# Fitting a minibinder to a helical patch on MutT

A lone tryptophan, reaching out from a strand, marks one edge of an otherwise largely helical patch on MutT, the NUDIX-family 8-oxo-dGTP pyrophosphatase of Rhodothalassium salexigens. That patch is the site for a 68-residue minibinder. Nothing here has been tested at the bench: every structure and every change in binding is a model's prediction.

The target: MSPSTASLLHSPGPFTPPLSIKSVLVSAGQVLVLRQPDGRWDLPGGRVEPNETPAAALARECWEETGLLVTAGPELILWPRVKPDGSRRQILTVIGQPRRPFALADLVLSDEHRDAHLLAPAAALTLDLRPDYARAIAAVMRRLVAADGSAAAQ

The starting binder: MSARRRMRRRVRRLRRLAKRLPPSEVLAYAIDTYLAVIDEGDEEGMKAMRKIILELYDEVQRELREAA

Modelled complex:
């Protein structure tokens, strides 16, 4: 029996366990990373609300956090998480598709993050990131390397 | 097999590939290795692979600039 590959992106909540959606956004080959007030590194995105699709949640959260208009692209990883209090969560990380090219100057950060950075993917991997974010960034880097090889062959 | 032994074997393979493949192809293999190391939960291996990837990435970027 072939496993179903149905995407979570367009299935409305609620999700069990509760779901957050995060995005890897690229500008000119560089990955957007955010820093929380306590110094932890983060990706744009957040919790999917009841009766909201993950795709809708990503668009809402990216607008709220960065002022960017973003749609959800390909799924990179679904990562289970157990919080310190024993409660379970899940985190879906996708490629984010900004509607327009952007630079750091275009961002309007909310107070959830103290700053933002655009970094080469290899440099982003040197940050103290959650393993799921690191895996997602590595997967995006792999795709960028493959695309450069295809462009060079033309 | 212990994580250290797996990592030593992986580094040997990268070195062999680097003797016969361009840096861009070795980088692709190193990224694939890093993905596996993350899935295994090998934190020391993740640290080692990040350094190798950064070095390879820098080399690829230098070659692209020189070719332009």
């Amino acid at each position: 029996m072939s496993p179903s590959t149905a995407s979570l992106l367009h299935s409305p909540g609620p999700f069990t366990p509760p779901l957050s959606i995060k995005s890897v956004l690229v500008s000119a080959g560089q990955v957007l990373v955010l820093r929380q007030p306590d110094g932890r590194w983060d990706l744009p995105g957040g919790r999917v609300e009841p009766n909201e699709t993950p795709a809708a949640a990503l668009a809402r959260e990216c607008w709220e956090e960065t002022g960017l208009l973003v749609t959800a692209g390909p799924e990179l990883i679904l990562w289970p998480r157990v919080k310190p209090d024993g409660s379970r969560r899940q985190i879906l990380t996708v490629i984010g598709q900004p509607r327009r090219p952007f630079a750091l100057a275009d961002l309007v950060l909310s107070d959830e993050h103290r700053d933002a950075h655009l970094l080469a993917p290899a440099a982003a991997l040197t940050l103290d990131l959650r393993p799921d974010y690191a895996r997602a960034i590595a997967a995006v880097m792999r795709r960028l390397v493959a695309a450069d090889g295809s462009a060079a062959a033309q | 097999m212990s994580a250290r032994r797996r990592m030593r074997r992986r580094v040997r393979r990268l070195r062999r590939l680097a003797k016969r493949l361009p840096p861009s192809e070795v980088l692709a293999y190193a990224i694939d290795t890093y993905l596996a190391v993350i899935d295994e939960g090998d934190e020391e291996g993740m640290k080692a692979m990040r350094k190798i990837i950064l070095e390879l990435y820098d080399e690829v970027q230098r070659e692209l600039r020189e070719a332009a």

Each step makes one or more swaps in the binder and compares the result with the reference, the best design so far. The binder meets the target with its second and third helices.

## 1. Position 39

Does serine in place of Asp39 tend to improve or spoil predicted binding? It spoils it badly. On the binder's second helix, Asp39 forms a salt bridge with the target's Arg135. Serine is short and uncharged, and the variant has no reliable docked position, which suggests that this charge pair helps hold the binder in place.

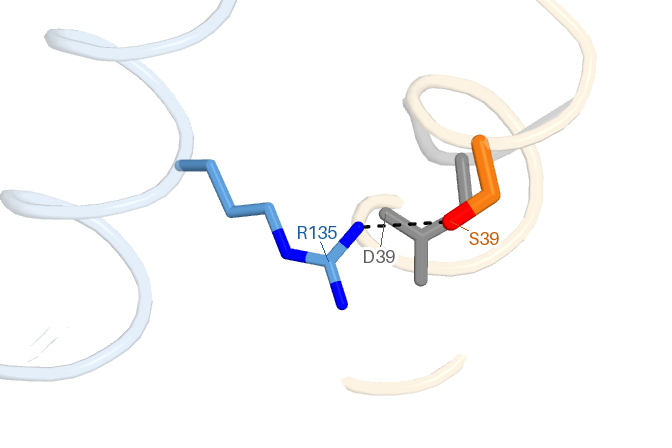
Serine in place of Asp39 near Arg135, with the old side chain gray, the new one orange and the target's residues blue. Throughout, dashed lines are the polar contacts of just the one model drawn; the text counts only contacts that most of the models share.

## 2. Position 53

With methionine in place of Ile53, is the binder predicted to be stronger or weaker? Weaker. Both side chains reach from the third helix to the target's Met141, so the contacts do not explain the loss. Perhaps flexible methionine pays more to hold still than branched isoleucine does.

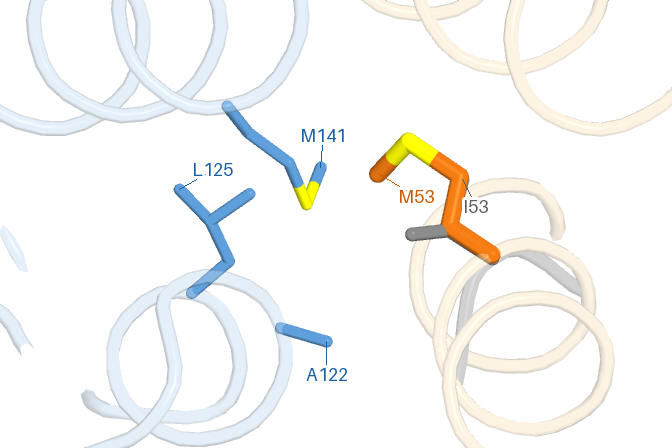
Methionine in place of Ile53, with the target's Ala122, Leu125 and Met141.

## 3. Position 38

Should valine in place of Ile38 be considered a downgrade? No, it is a predicted upgrade, and it becomes the reference. Isoleucine on the second helix touches the target's Ala134 and Arg135, while valine keeps only Arg135. Losing a contact hardly explains a gain, though a slightly smaller side chain may let the helix settle more comfortably.

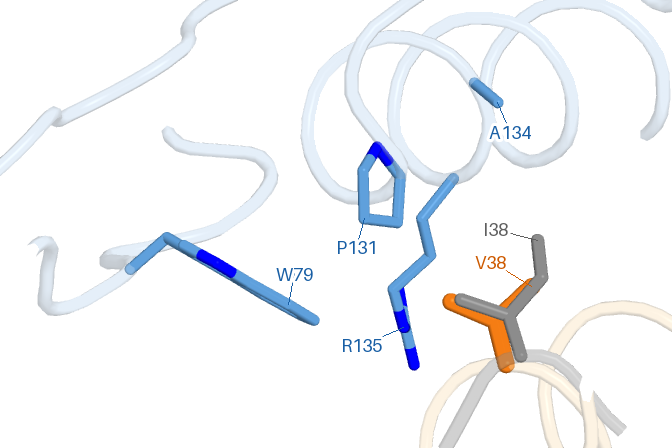
Valine in place of Ile38, with the target's Trp79, Pro131, Ala134 and Arg135.

## 4. Position 34

Consider arginine in place of Tyr34. Does it raise, lower or preserve computed binding? It lowers it sharply. The tyrosine ring on the second helix lies against the target's Leu125 and Ala138, and with arginine no convincing complex forms. A flexible, charged side chain is probably a poor cover for this nonpolar surface.

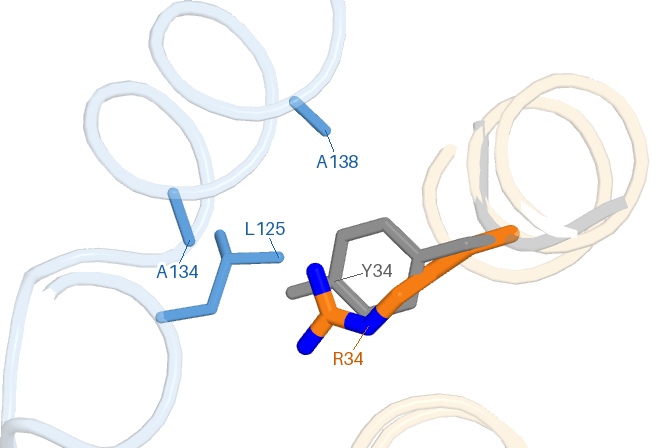
Arginine in place of Tyr34, laid onto the earlier pose beside the target's Leu125, Ala134 and Ala138.

## 5. Positions 24, 34 and 39

Does predicted binding survive valine in place of Ser24, valine in place of Tyr34 and histidine in place of Asp39? No, it weakens greatly, and the binder's placement becomes uncertain. Ser24 only grazes the target's Val145, but the other swaps remove the ring over Leu125 and the acid facing Arg135. Either loss could be responsible.

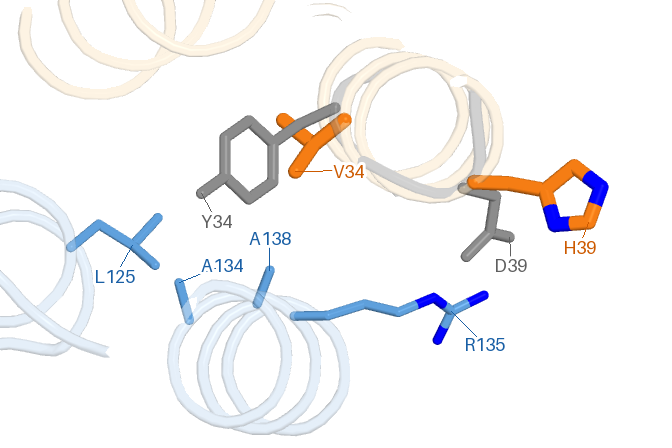
Valine in place of Tyr34 and histidine in place of Asp39, laid onto the earlier pose near the target's Leu125, Arg135 and Ala138.

## 6. Positions 27, 57 and 64

Do valine in place of Leu27, phenylalanine in place of Tyr57 and isoleucine in place of Leu64 improve or spoil modelled binding? They spoil it severely, leaving no dependable pose. In the reference, Leu27 meets the target's Val145, Tyr57 covers Ala120, Pro121 and Ala122, and Leu64 brushes Ala152. Each swap looks conservative, and we cannot tell which does the damage.

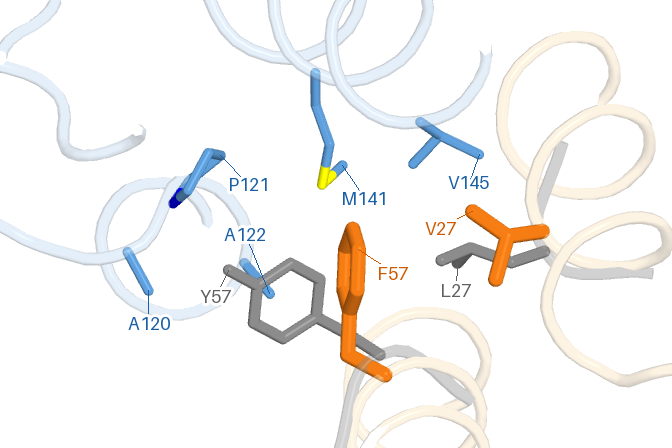
Phenylalanine in place of Tyr57 and valine in place of Leu27, laid onto the earlier pose near the target's Ala120, Pro121, Ala122 and Val145.

## 7. Positions 38, 39 and 50

With alanine in place of Val38, leucine in place of Asp39 and glutamine in place of Arg50, is the binder predicted to be stronger or weaker? Much weaker. Gln50, on the third helix, keeps the contact with the target's Leu125, adds a hydrogen bond to its backbone and reaches Thr126. Ala38 and Leu39 still touch the target's Arg135, but the salt bridge is gone. That loss is a plausible cause, given step 1, though it is not isolated here.

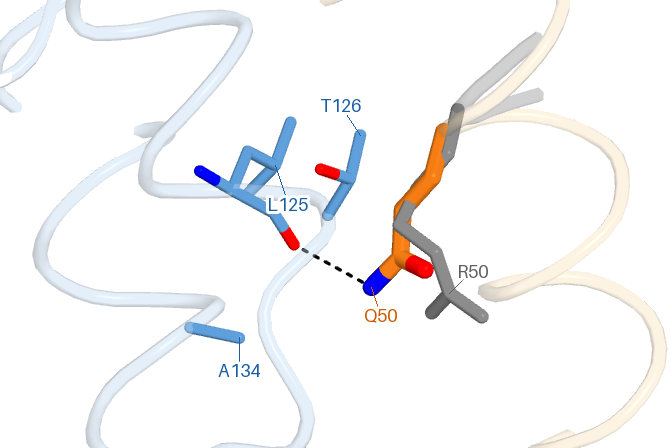
Glutamine in place of Arg50, with the target's Leu125, Thr126 and Ala134.

## 8. Position 32

Is glutamate in place of Asp32 a downgrade? Yes, a large one in the prediction. Aspartate on the second helix nestles against the target's Arg142 and forms a salt bridge with it. Glutamate keeps the bridge but not the close packing. Meanwhile, the binder's Leu35 picks up Arg142 and its Ile31 loses Ala138. The extra carbon may push the neighbouring contacts out of register.

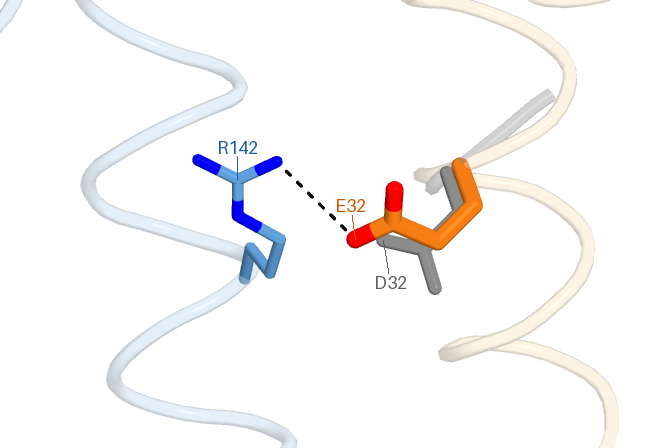
Glutamate in place of Asp32, facing the target's Arg142.

## 9. Position 35

Consider isoleucine in place of Leu35. Does it raise, lower or preserve predicted binding? It raises it, and the swap is carried forward. This second-helix position keeps the target's Arg135 and Ala138 and gives up Ala139. Elsewhere, the binder's Tyr34 gains Ala134, Val38 gains Pro131 and Ile53 gains Leu125. The different branching seems to let both helices sit closer.

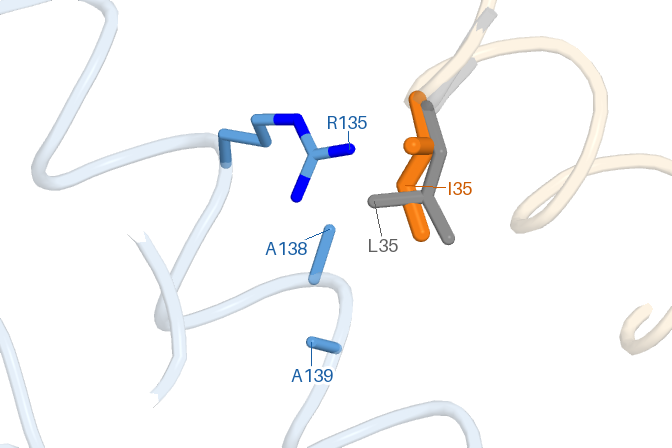
Isoleucine in place of Leu35, with the target's Arg135, Ala138 and Ala139.

## 10. Positions 27, 34 and 61

Does computed binding survive tyrosine in place of Leu27, alanine in place of Tyr34 and isoleucine in place of Gln61? No, it falls steeply, and no clear docking emerges. Gln61 has no lasting contact to lose. Alanine cannot cover the target's Leu125, Ala134 and Ala138 as Tyr34 does, and a ring at 27 may crowd the target's Val145, so the blame stays unassigned.

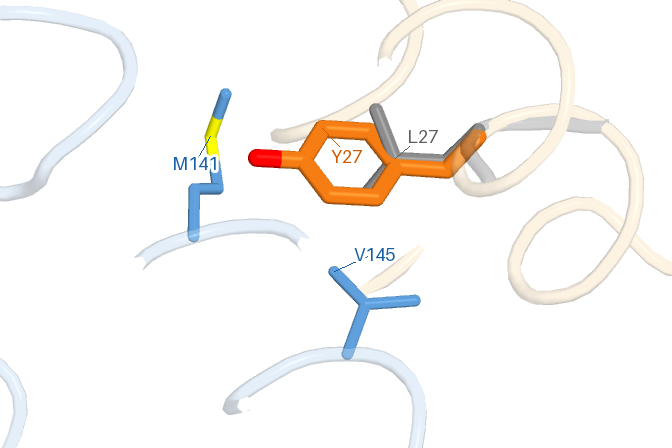
Tyrosine in place of Leu27, laid onto the earlier pose beside the target's Met141 and Val145.

## 11. Position 50

Does tryptophan in place of Arg50 tend to improve or spoil predicted binding? It spoils it heavily. In the current reference, Arg50 rests on the target's Leu125 and donates a hydrogen bond to its backbone. The tryptophan variant finds no settled position, perhaps because the rigid double ring cannot bend to fit as arginine can.

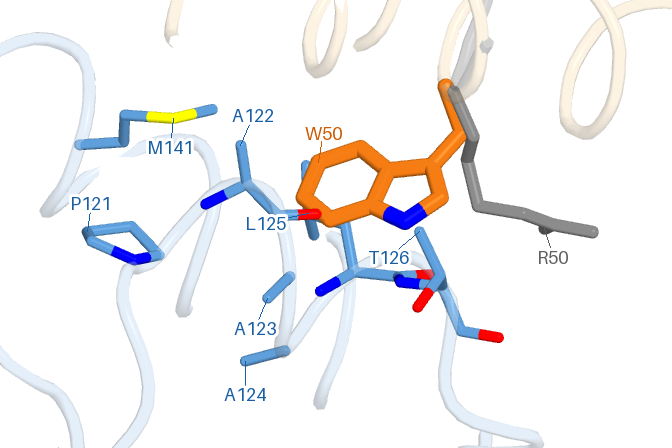
Tryptophan in place of Arg50, laid onto the earlier pose beside the target's Pro121 through Thr126 and Met141.

## 12. Positions 27, 46 and 54

With phenylalanine in place of both Leu27 and Met46, and glutamine in place of Leu54, is the binder modelled as stronger or weaker? Far weaker. All three positions change partners on the target: 27 moves from Val145 to Ala122 and Met141, 46 from Pro131 to Ala134, and 54 from Ala122 to Thr126. The binder's Arg50 gains a salt bridge to Asp128, and Tyr34 takes over its hydrogen bond to Leu125. But Ala28 loses the target's Arg142 and Val38 loses Arg135. The binder appears to have shifted, and its new contacts do not compensate.

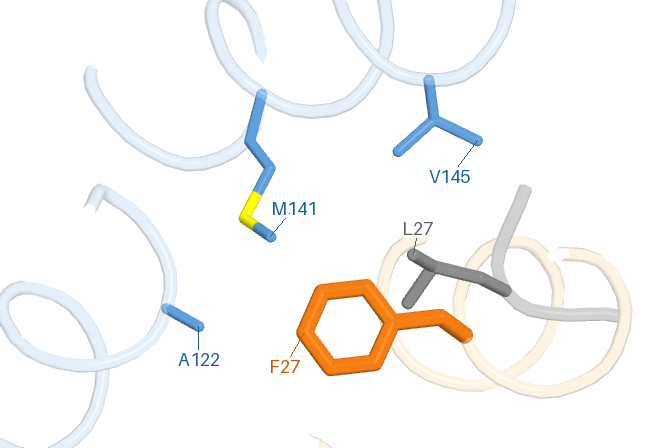
Phenylalanine in place of Leu27, with the target's Ala122, Met141 and Val145.

## 13. Positions 24, 50 and 64

Do arginine in place of Ser24, serine in place of Arg50 and lysine in place of Leu64 amount to a downgrade? No, they are a predicted upgrade, and all three enter the reference. Arg24 reaches the target's Gly149. Ser50 gives up the backbone hydrogen bond but touches both Leu125 and Thr126. Lys64, on the third helix, turns a glancing contact with the target's Asp148 into a salt bridge. The binder's Ile53 also gains Ala122, while Tyr57 loses Pro121. The new charge pair is an appealing explanation, but the credit belongs to the set.

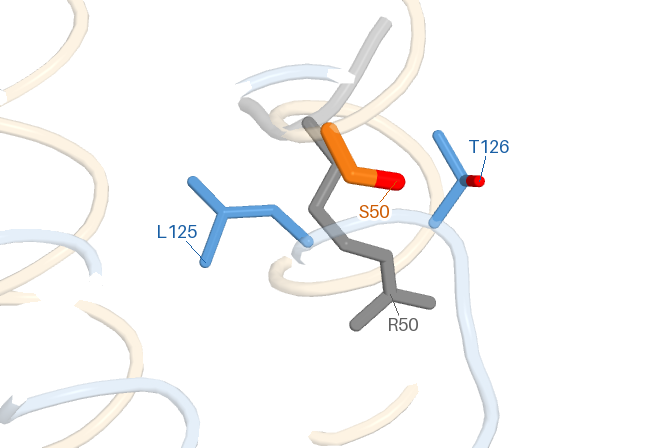
Serine in place of Arg50, with the target's Leu125 and Thr126.

## 14. Position 24

Consider isoleucine in place of Arg24. Does it raise, lower or preserve expected binding? It roughly preserves it, so arginine stays. Isoleucine trades the target's Gly149 for Val145 and Asp148, and the binder's Ile31 also gains Val145. With such different side chains faring alike, this end of the second helix looks tolerant, and arginine's charge is unlikely to explain step 13.

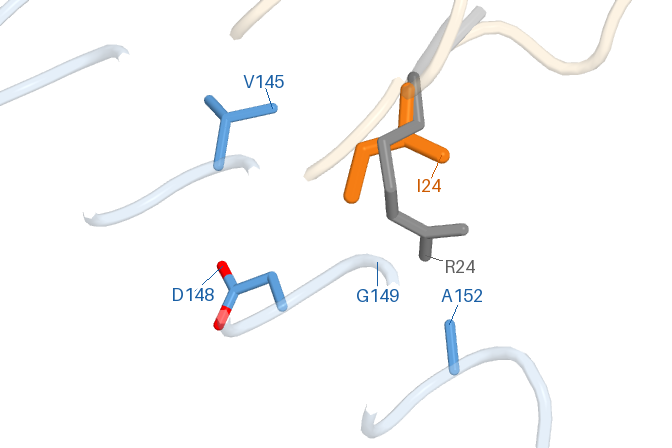
Isoleucine in place of Arg24, with the target's Val145, Asp148, Gly149 and Ala152.

## 15. Position 57

Does predicted binding survive tryptophan in place of Tyr57? Yes, essentially intact, and the reference keeps tyrosine. The larger ring on the third helix retains the target's Ala120, Ala122 and Met141 and adds Pro121, while the binder's Leu27 loses Met141. The gain and the loss may simply cancel.

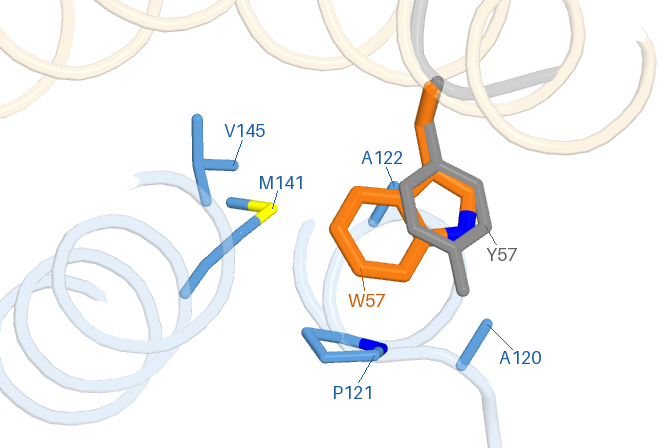
Tryptophan in place of Tyr57, with the target's Ala120, Pro121, Ala122, Met141 and Val145.

## 16. Positions 31, 35 and 38

Do tryptophan in place of Ile31, aspartate in place of Ile35 and serine in place of Val38 improve or spoil computed binding? They spoil it drastically, and the docking cannot be trusted. In the reference, these residues form a nonpolar stripe along the second helix, running from the target's Met141 and Arg142 past Ala138 and Arg135 to Pro131 and Trp79. Added bulk, a buried charge or lost nonpolar contact could each disrupt it.

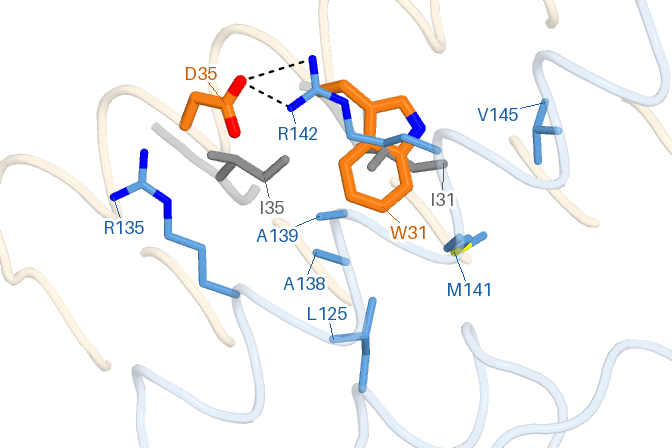
Tryptophan in place of Ile31 and aspartate in place of Ile35, near the target's Arg135, Ala138, Met141 and Arg142.

## 17. Position 32

With methionine in place of Asp32, is the binder predicted to be stronger or weaker? Considerably weaker. Methionine still lies against the target's Arg142 but cannot form a salt bridge. Glutamate in step 8 has the charge without the packing and also fares badly, so this position seems to need both.

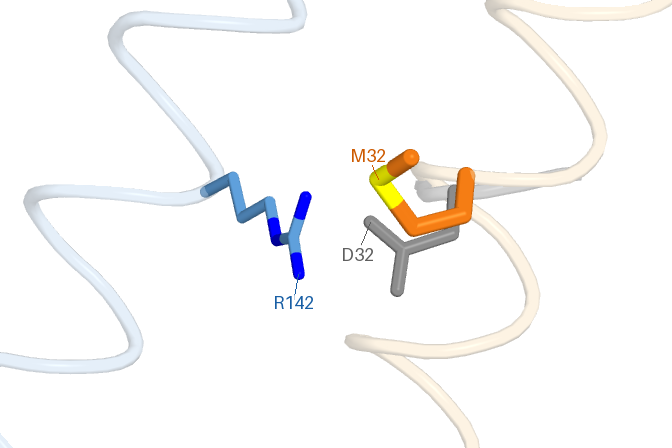
Methionine in place of Asp32, facing the target's Arg142.

## 18. Positions 28, 34 and 35

Do glutamine in place of Ala28, phenylalanine in place of Tyr34 and valine in place of Ile35 add up to a downgrade? No, the prediction is essentially a lateral move, and the reference stands. Gln28 keeps the target's Arg142 and adds Val145, which the binder's Arg24 now also touches. Val35 keeps Arg135 but loses Ala138. Phe34 retains all of tyrosine's partners, suggesting that the ring matters more than the hydroxyl, although offsetting effects could be hidden.

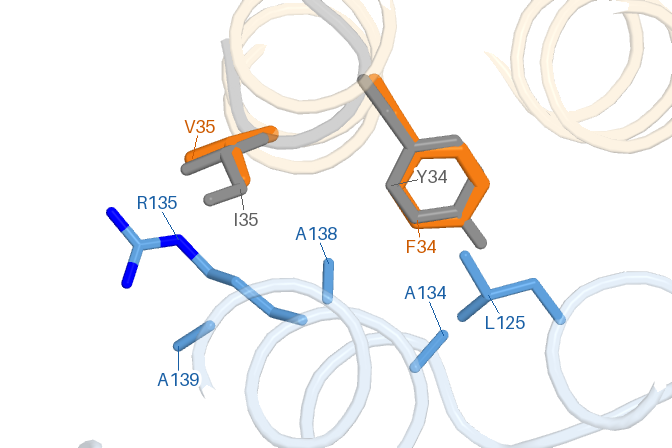
Phenylalanine in place of Tyr34 and valine in place of Ile35, near the target's Leu125, Ala134, Arg135 and Ala138.

## What this target wants

The best design is the reference from step 13, which differs from the start by Arg24, Ile35, Val38, Ser50 and Lys64. It is predicted to bind far better than the starting design, with a confidently modelled interface.

Its sequence: MSARRRMRRRVRRLRRLAKRLPPREVLAYAIDTYIAVVDEGDEEGMKAMSKIILELYDEVQREKREAA

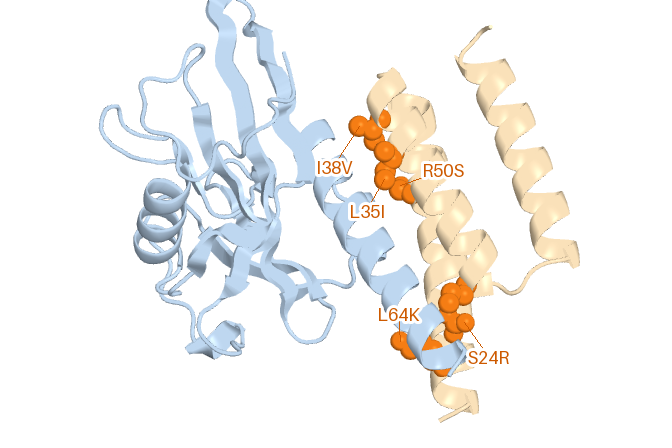
The final complex, with the target pale blue, the binder pale orange and the side chains that differ from the start as orange spheres.

The predictions favor aspartates at binder positions 32 and 39, paired with the target's Arg142 and Arg135. Alongside them, they favor compact, branched nonpolar residues: isoleucine at 35, valine at 38 and the original isoleucine at 31. An aromatic ring at 34 suits the surface formed by the target's Leu125, Ala134 and Ala138.

On the third helix, they favor isoleucine over methionine at 53, against the target's Met141, and accept tyrosine or tryptophan at 57. Serine at 50 and lysine at 64, facing the target's Asp148, are supported only as part of a combined change. Position 24 appears flexible, while leucine remains the safest choice at 27, where every replacement comes in a losing combination.

The predictions argue against removing either acid, lengthening the one at 32, putting arginine at 34 or placing tryptophan at 50. On this surface, an added contact helps little if the swaps disturb the fit of the helices around it.